# Side-chain swaps in a minibinder against a peptidyl-prolyl isomerase

The target is a peptidyl-prolyl cis-trans isomerase from Planctomycetota.

Target sequence: MKTWLPGCLLGLLFIAPACRSTAPTSPPIVPEPDFPVAQDSAPAQRTSISFLDKPELQADTGPMDASPAPDFSETDSGLNYRVLRHSDGRKPTAASTVTVHYRGWLDNGKEFDSSYERGEPTTFPLGSVVAGWTEGLQLVGEGGMIELWVPSHLGYGERGSPGSIPAHAHLHFIVELVSID

Starting minibinder: QGNGINLPLIQNLNPEALEIMGEFLRKELKKRYPSEEAKKEVDEIVDEFERKLEEIKKKMEKGPSKELDDRLFNLVEEFKRKLKEFQEREAQ

Modelled complex:
């Protein structure tokens, strides 16, 4: 099983319970990278794991700006993001269809999905995916690249994705906005 | 051949968003797997998904409920499983 880690692309979904976003922008050091997100009784600690901290994640992506944003910004929903490659291109809306390259990993650094490993980008209606992506991709112009830390309520919620994403998981992504349809 | 269509982060359980995703996948899978047998199977999978989704939408007109949310979740998981199995057969 190798071509696309097919067990990792299962099921998106959540009925997020209200509240309990634990994603302030606090810089306290990420605790244990091996901390499993299977602990569903306490909010997962926000990690400082970022794309720039993991050179192996950078090797398969398009180029970044020489000086990307050094820190995450947080939106009102609790989404944390950094622009890795700026673009003056137009931004998508929730009604757009977009084509992206991306990688996703758990807080412990384990990758669960990658379009780069599949060798081709992925196209989808932006309004139909995890809320963190729907919001996050509207923050970057066509041709840009953005890093997202997605708290579980903007991702797979308390249900997770059976066989792939644990309940209450927070996720990291890099996303290259290749084109807007 | 090679990679199938990745079933991405389908997560918005709003029925209208799911209708858009279903029709999008119907179109894209037929482009990727153009044999008449494959296109027929794609239509069958998406038609079943849309039929069940419409049933749930009608019941939701009477108000939201936990049971209907669970049914949407299960419907989407079934849809993803059927599409994954379809793509695996086509890759052989």
């Amino acid at each position: 099983m190798k071509t696309w880690l097919p067990g990792c692309l299962l099921g998106l979904l959540f009925i997020a319970p209200a509240c309990r976003s634990t994603a302030p922008t606090s810089p306290p050091i990420v605790p244990e990278p091996d901390f499993p997100v299977a602990q569903d009784s306490a909010p997962a600690q926000r990690t400082s794991i970022s794309f720039l901290d993991k050179p192996e994640l950078q090797a398969d992506t398009g180029p970044m700006d020489a000086s990307p944003a050094p820190d995450f910004s947080e939106t009102d929903s609790g989404l944390n993001y950094r622009v890795l490659r700026h673009s003056d291109g137009r931004k998508p809306t929730a009604a757009s269809t977009v084509t992206v390259h991306y990688r996703g990993w758990l807080d412990n650094g384990k990758e669960f999905d990658s379009s780069y490993e599949r060798g081709e980008p992925t196209t989808f209606p932006l309004g139909s995916v995890v809320a963190g992506w729907t919001e996050g991709l509207q923050l970057v112009g066509e041709g840009g690249m953005i890093e997202l830390w997605v708290p579980s309520h903007l991702g797979y919620g308390e249900r997770g994705s059976p066989g792939s994403i644990p309940a209450h998981a927070h996720l990291h992504f890099i996303v290259e906005l290749v084109s807007i349809d | 051949q090679g990679n199938g269509i990745n079933l991405p982060l389908i997560q918005n359980l709003n029925p209208e968003a799911l209708e858009i995703m279903g029709e999008f996948l119907r179109k894209e899978l037929k482009k990727r797997y153009p044999s008449e047998e494959a296109k027929k199977e794609v239509d069958e999978i998406v038609d079943e998904f849309e039929r069940k989704l419409e049933e749930i939408k009608k019941k939701m007109e009477k108000g939201p409920s936990k049971e209907l949310d669970d049914r949407l979740f299960n419907l989407v998981e079934e849809f993803k499983r059927k599409l994954k199995e379809f793509q695996e057969r086509e890759a052989q």

All structures and changes in binding described here are computed predictions, and none has been checked by experiment.

Trial 1. The binder receives F24→H/K66→E. In helix 1, F24 lies against target T97, T123, F124 and P125, while K66 in helix 3 sits near the target's like-charged R159. The pair is predicted to be advantageous and becomes the template, the design on which further swaps are made. The binder shifts, and H24 hydrogen-bonds to the target backbone at T123 while still touching T123 and P125. E66 has no stable partner. The new bond, relief of charge repulsion, or both may account for the gain.

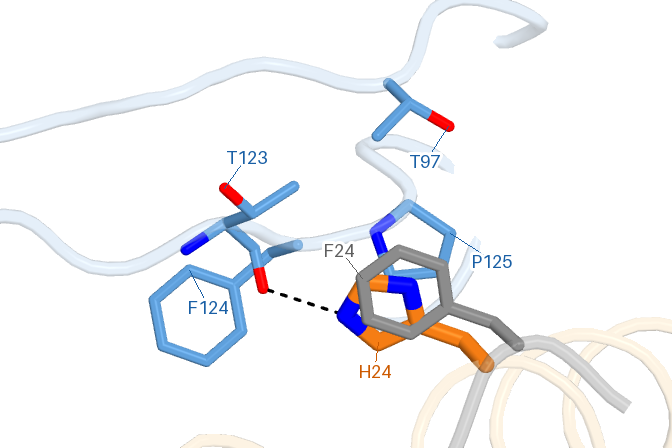
F24→H beside target T97, T123, F124 and P125, with the old side chain gray, the new one orange and target residues blue. The close-ups each come from a single predicted structure, whose polar contacts are dashed; some don't hold up in repeat predictions, and the text doesn't count them.

Trial 2. H24→Y/F73→Q replaces that histidine and a helix 3 ring resting on target R159. Predicted affinity is far lower, and the template stays. No reliable bound arrangement emerges, so contacts cannot explain the drop or assign it to either swap.

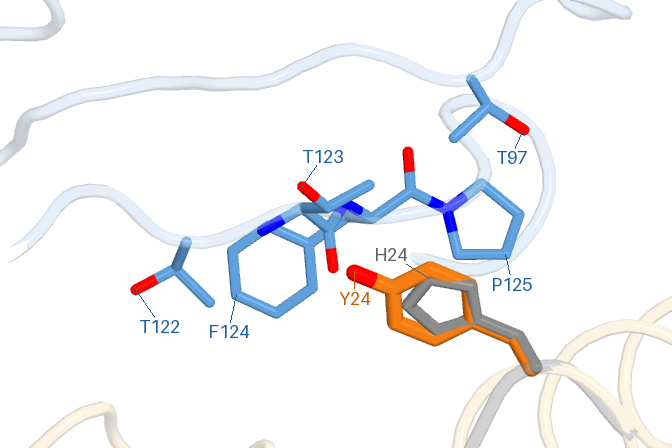
H24→Y, overlaid on the template's pose, with target T97 and T122 to P125.

Trial 3. Q11→M/F73→Y alters the same ring and a binder loop glutamine that leans on target V130 and Y156. The swaps are predicted to diminish binding and are dropped. M11 loses that packing, holding Y156 only through a backbone hydrogen bond, and Y73 meets target P162 instead of R159. The binder also moves, breaking the bonds from its N6 to target D113 and its P8 to target Y156. These losses probably outweigh new contacts made by binder L9 and I10.

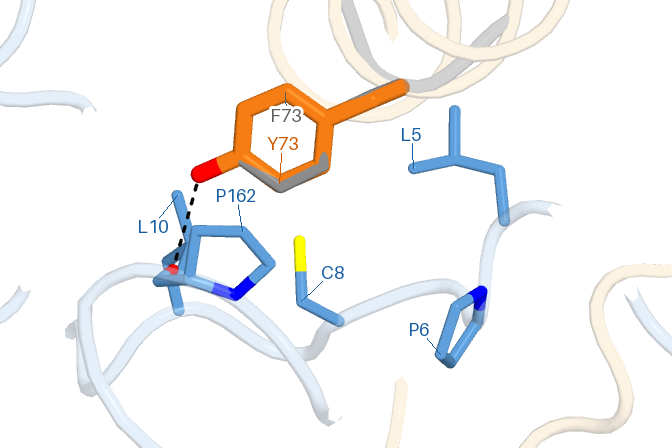
F73→Y, with the old binder overlaid on the new pose, near target L5, P6, C8, L10 and P162.

Trial 4. In G4→K/I20→L, the loop glycine only grazes target R118, and the helix 1 isoleucine rests on target P125. Predicted affinity is lower, so neither swap is kept. K4 remains at the fringe of R118, while L20 merely brushes target P125 and S128 in a shifted pose. Leucine's different branching may fit the proline ring less closely, and lysine near arginine may add repulsion.

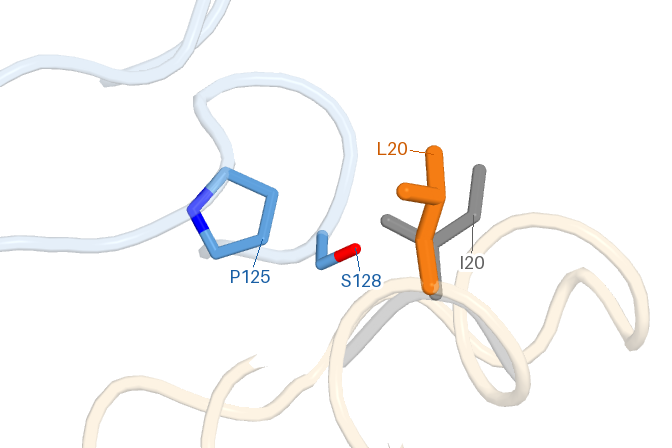
I20→L beside target P125 and S128.

Trial 5. L9→W/H24→I changes the histidine bonded to target T123 and a loop leucine nestled among target Y102, F124, V129, V130, W133 and F173. The leucine's backbone also bonds to target V130 and Y156. The combination is predicted to be severely damaging and is discarded. The binder cannot be placed with confidence. Tryptophan may be too large for this hydrophobic pocket, although isoleucine's inability to form a side-chain hydrogen bond could also matter.

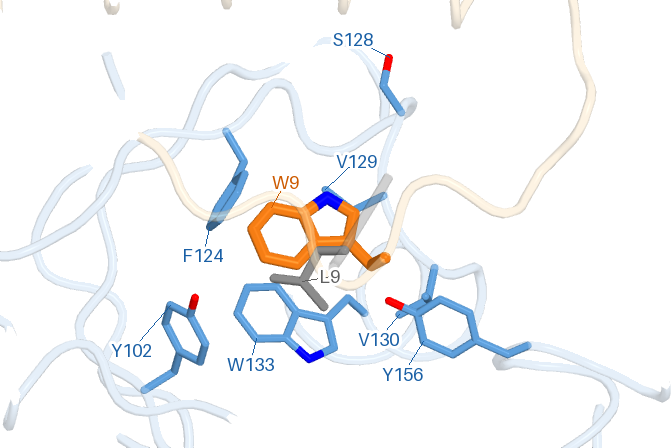
L9→W, overlaid on the template's pose, among target Y102, F124, V129, V130, W133 and Y156.

Trial 6. N6→F/F73→E replaces the loop asparagine bonded to target D113 and the ring against target R159. This is predicted to diminish binding, leaving the template unchanged. F6 only skims target Y102, D113 and R118, whereas E73 forms a salt bridge with R159. The new charge pair apparently fails to make up for the lost hydrogen bond, the lost ring, or both.

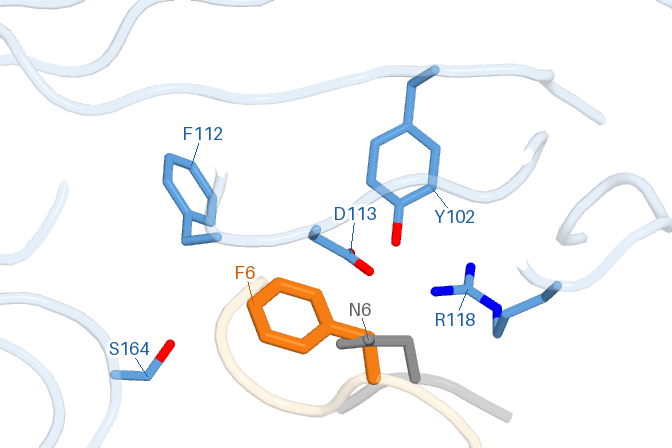
N6→F with target Y102, F112, D113, R118 and S164.

Trial 7. Q11→F/A17→S exchanges the glutamine against target V130 and Y156 and a helix 1 alanine that touches target S128 and bonds to it through its backbone. Predicted affinity falls, and the pair is set aside. S17 keeps the contact but not the bond, and F11 makes only a backbone bond to Y156. Binder N6 and P8 lose their hydrogen bonds as in trial 3, suggesting that a hydrophobic residue at position 11 reseats the loop.

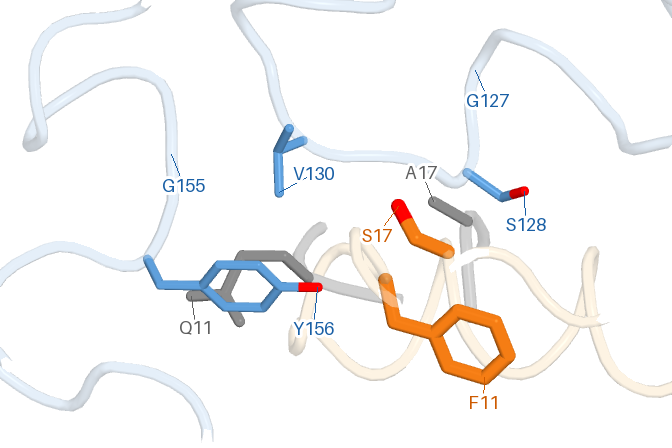
Q11→F/A17→S with target G127, S128, V130, G155 and Y156.

Trial 8. N6→D/N12→L changes two loop asparagines: N6 bonds to target D113, and N12 bonds to the target backbone at G127 and touches S128. The swaps are predicted to diminish binding sharply and are not retained. D6 pairs with target R118, and L12 lies against target V129 and V130, with a backbone bond to S128. The accompanying shift draws binder L9 away from target Y102 and F124. Losing both side-chain hydrogen bonds plausibly lets the leucine slip partly out of its pocket.

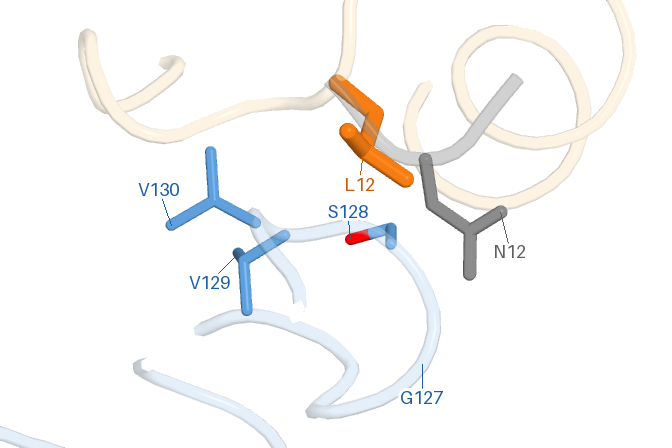
N12→L beside target G127, S128, V129 and V130.

Trial 9. Q11→W/H24→Q revisits the glutamine on target V130 and Y156 and the histidine on target T123 and P125. The result is predicted to be damaging, and the template stands. W11 has only a backbone bond to Y156, and Q24 retains only P125. Binder N6 turns from target D113 toward R118 and E120. The loop displacement seen with methionine and phenylalanine seems to recur, perhaps compounded by the missing T123 bond.

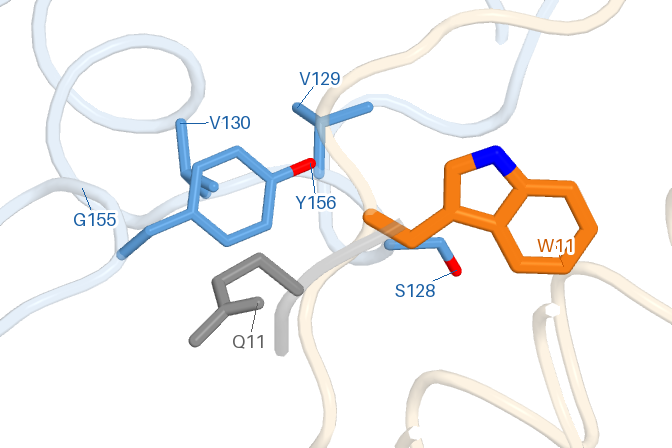
Q11→W with target S128, V129, V130, G155 and Y156.

Trial 10. I5→Y/R32→P replaces a loop residue with no lasting target contact and a helix 1 arginine salt-bridged to target E120. The pair is predicted to be tolerated, with no clear gain, and is not carried forward. The pose shifts, and neither new residue engages the target steadily. The salt bridge therefore appears dispensable.

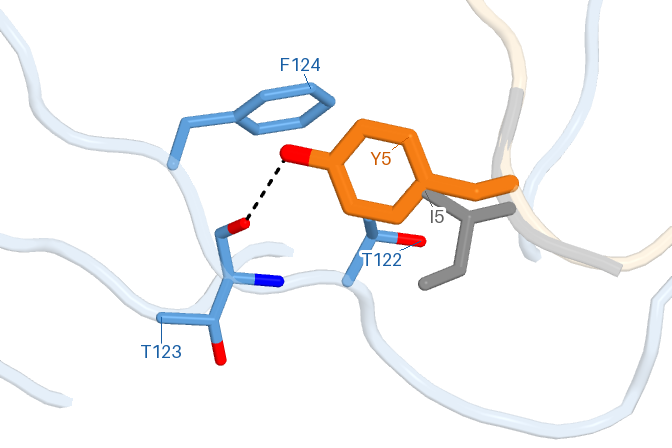
I5→Y, with the old binder overlaid on the new pose, near target T122, T123 and F124.

Trial 11. In N12→S/D69→N, the asparagine bonds to target G127 and touches S128, while the helix 3 aspartate scarcely reaches target R159. Predicted affinity is lower, and both swaps are dropped. S12 still touches S128 but loses the G127 bond, probably because serine is too short. Leucine also lacked this bond, although neither swap is tested alone.

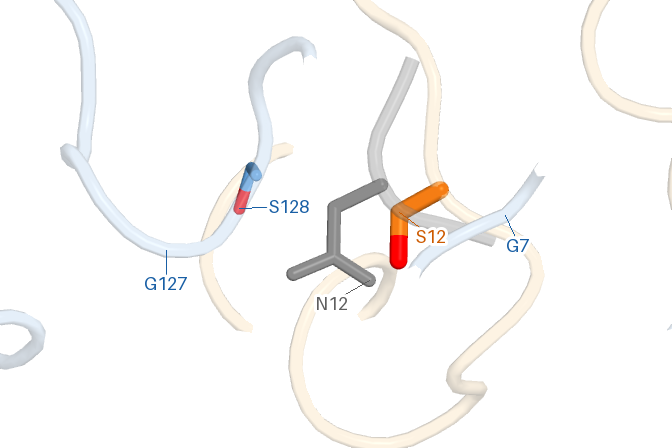
N12→S, with the old binder overlaid on the new pose, near target G7, G127 and S128.

Trial 12. Q11→N/F73→H again varies the glutamine on target V130 and Y156 and the ring on target R159. Predicted affinity is about the same, so the template remains. Despite a shift, N11 stays against Y156 and adds a bond to the target backbone at G155, while H73 still rests on R159. A polar amide and a flat ring seem to preserve enough of the original contacts.

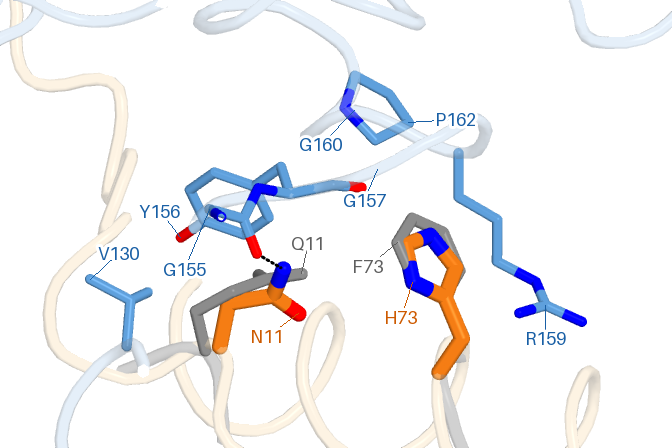
Q11→N/F73→H, with the old binder overlaid on the new pose, near target V130, G155, Y156, R159 and P162.

Trial 13. I10→Y/E77→M changes a loop isoleucine in glancing contact with target S128 and Y156 and a helix 3 glutamate against target P162. The swaps are predicted to boost binding, and both enter the template. Y10 spreads over target F124, P125 and S128, and binder Q11 and N12 gain backbone bonds to S128, though some packing is lost elsewhere. M77 only brushes target S161 and P162. The tyrosine's cover of a largely nonpolar patch is the likelier cause, but its effect is not isolated.

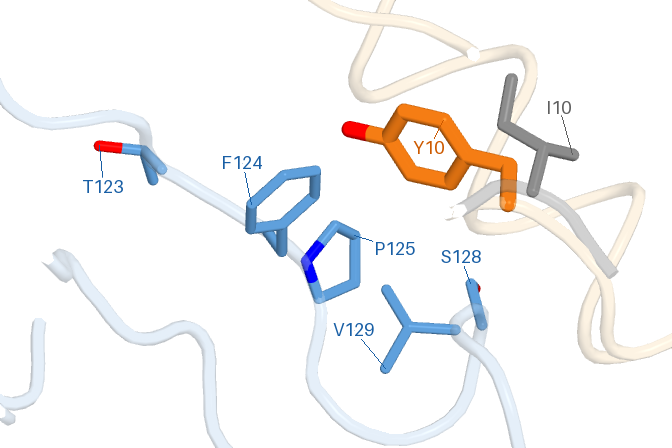
I10→Y with target T123, F124, P125, S128 and V129.

Trial 14. N6→E/H24→M replaces the asparagine, now bonded to target Y102 and D113 and touching R118, and the histidine bonded to target T123. Predicted affinity is much lower, and the template is kept. In the shifted complex, E6 forms a salt bridge with R118 but brings its negative charge close to D113. M24 touches only target P125. Repulsion and lost hydrogen bonds may both contribute.

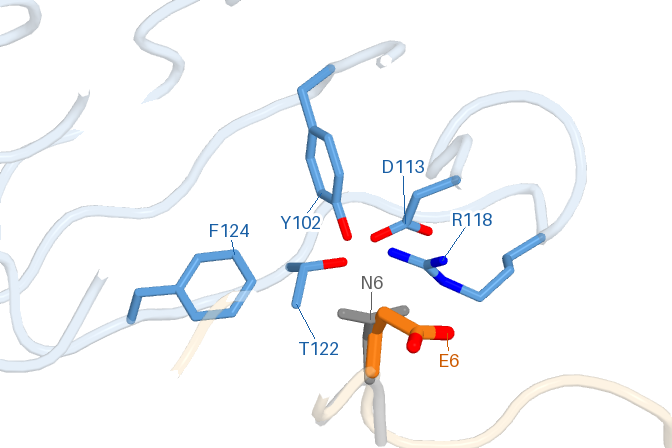
N6→E with target Y102, D113, R118, T122 and F124.

Trial 15. N6→S/P8→Q alters the same asparagine and a loop proline whose backbone bonds to target Y156. The pair is predicted to be advantageous and is adopted. The pose adjusts, with S6 keeping the bond to target D113. Q8 preserves the backbone bond, settles against target F112 and Y156, and adds hydrogen bonds to target Y156, S161 and S164. Glutamine likely reaches polar partners unavailable to proline, while serine satisfies D113 without adding charge.

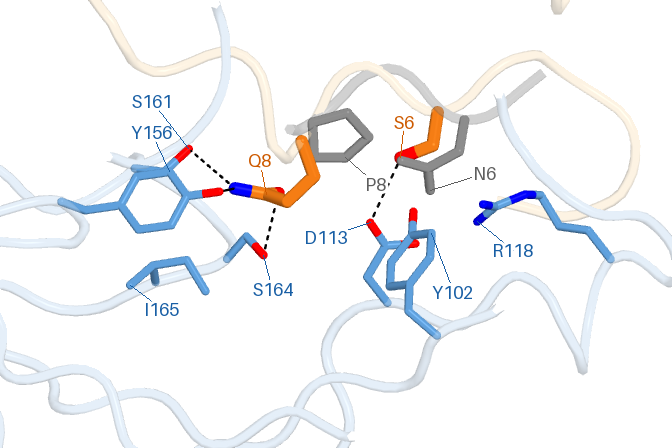
N6→S/P8→Q with target Y102, D113, R118, Y156, S161 and S164.

The best design is the trial 15 template, which carries N6→S/P8→Q/I10→Y/F24→H/K66→E/E77→M. Its predicted affinity is far higher than that of the starting minibinder, and its interface is modelled with confidence.

Final design: QGNGISLQLYQNLNPEALEIMGEHLRKELKKRYPSEEAKKEVDEIVDEFERKLEEIKKKMEKGPSEELDDRLFNLVMEFKRKLKEFQEREAQ

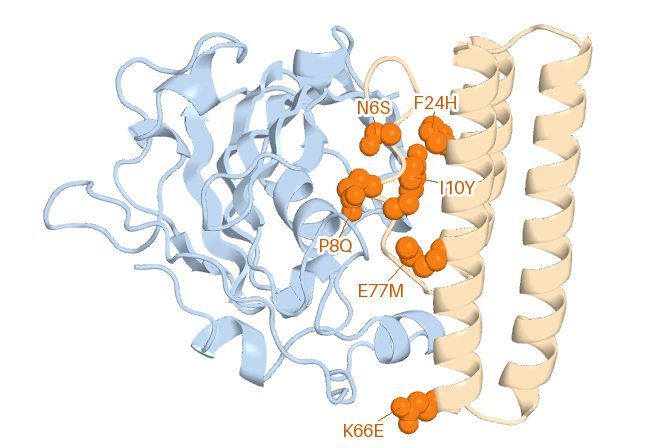
The final complex, with the target pale blue, the binder pale orange and side chains that differ from the start as orange spheres.

The predictions favor an interface carried mainly by the binder loop from positions 6 to 12, although paired swaps make each individual preference an inference. Position 6 suits a small, neutral hydrogen-bonding partner for target D113, and position 8 a glutamine reaching target Y156, S161 and S164. Leucine at 9 fills the hydrophobic pocket, and tyrosine at 10 covers target F124 and P125. An amide at 11 lies against target Y156, and asparagine at 12 bonds to target G127.

On the binder's helices, the predictions favor isoleucine at 20 against target P125 and histidine at 24 bonded to target T123. Target R159 is met by binder D70 and a phenylalanine or histidine at 73, preferably without a positive charge at 66. The salt bridge from binder R32 seems optional. The swaps to avoid appear to be acidic residues or phenylalanine at 6, tryptophan at 9, large hydrophobic residues at 11, and those at 12 or 24 that give up a side-chain hydrogen bond to the target backbone.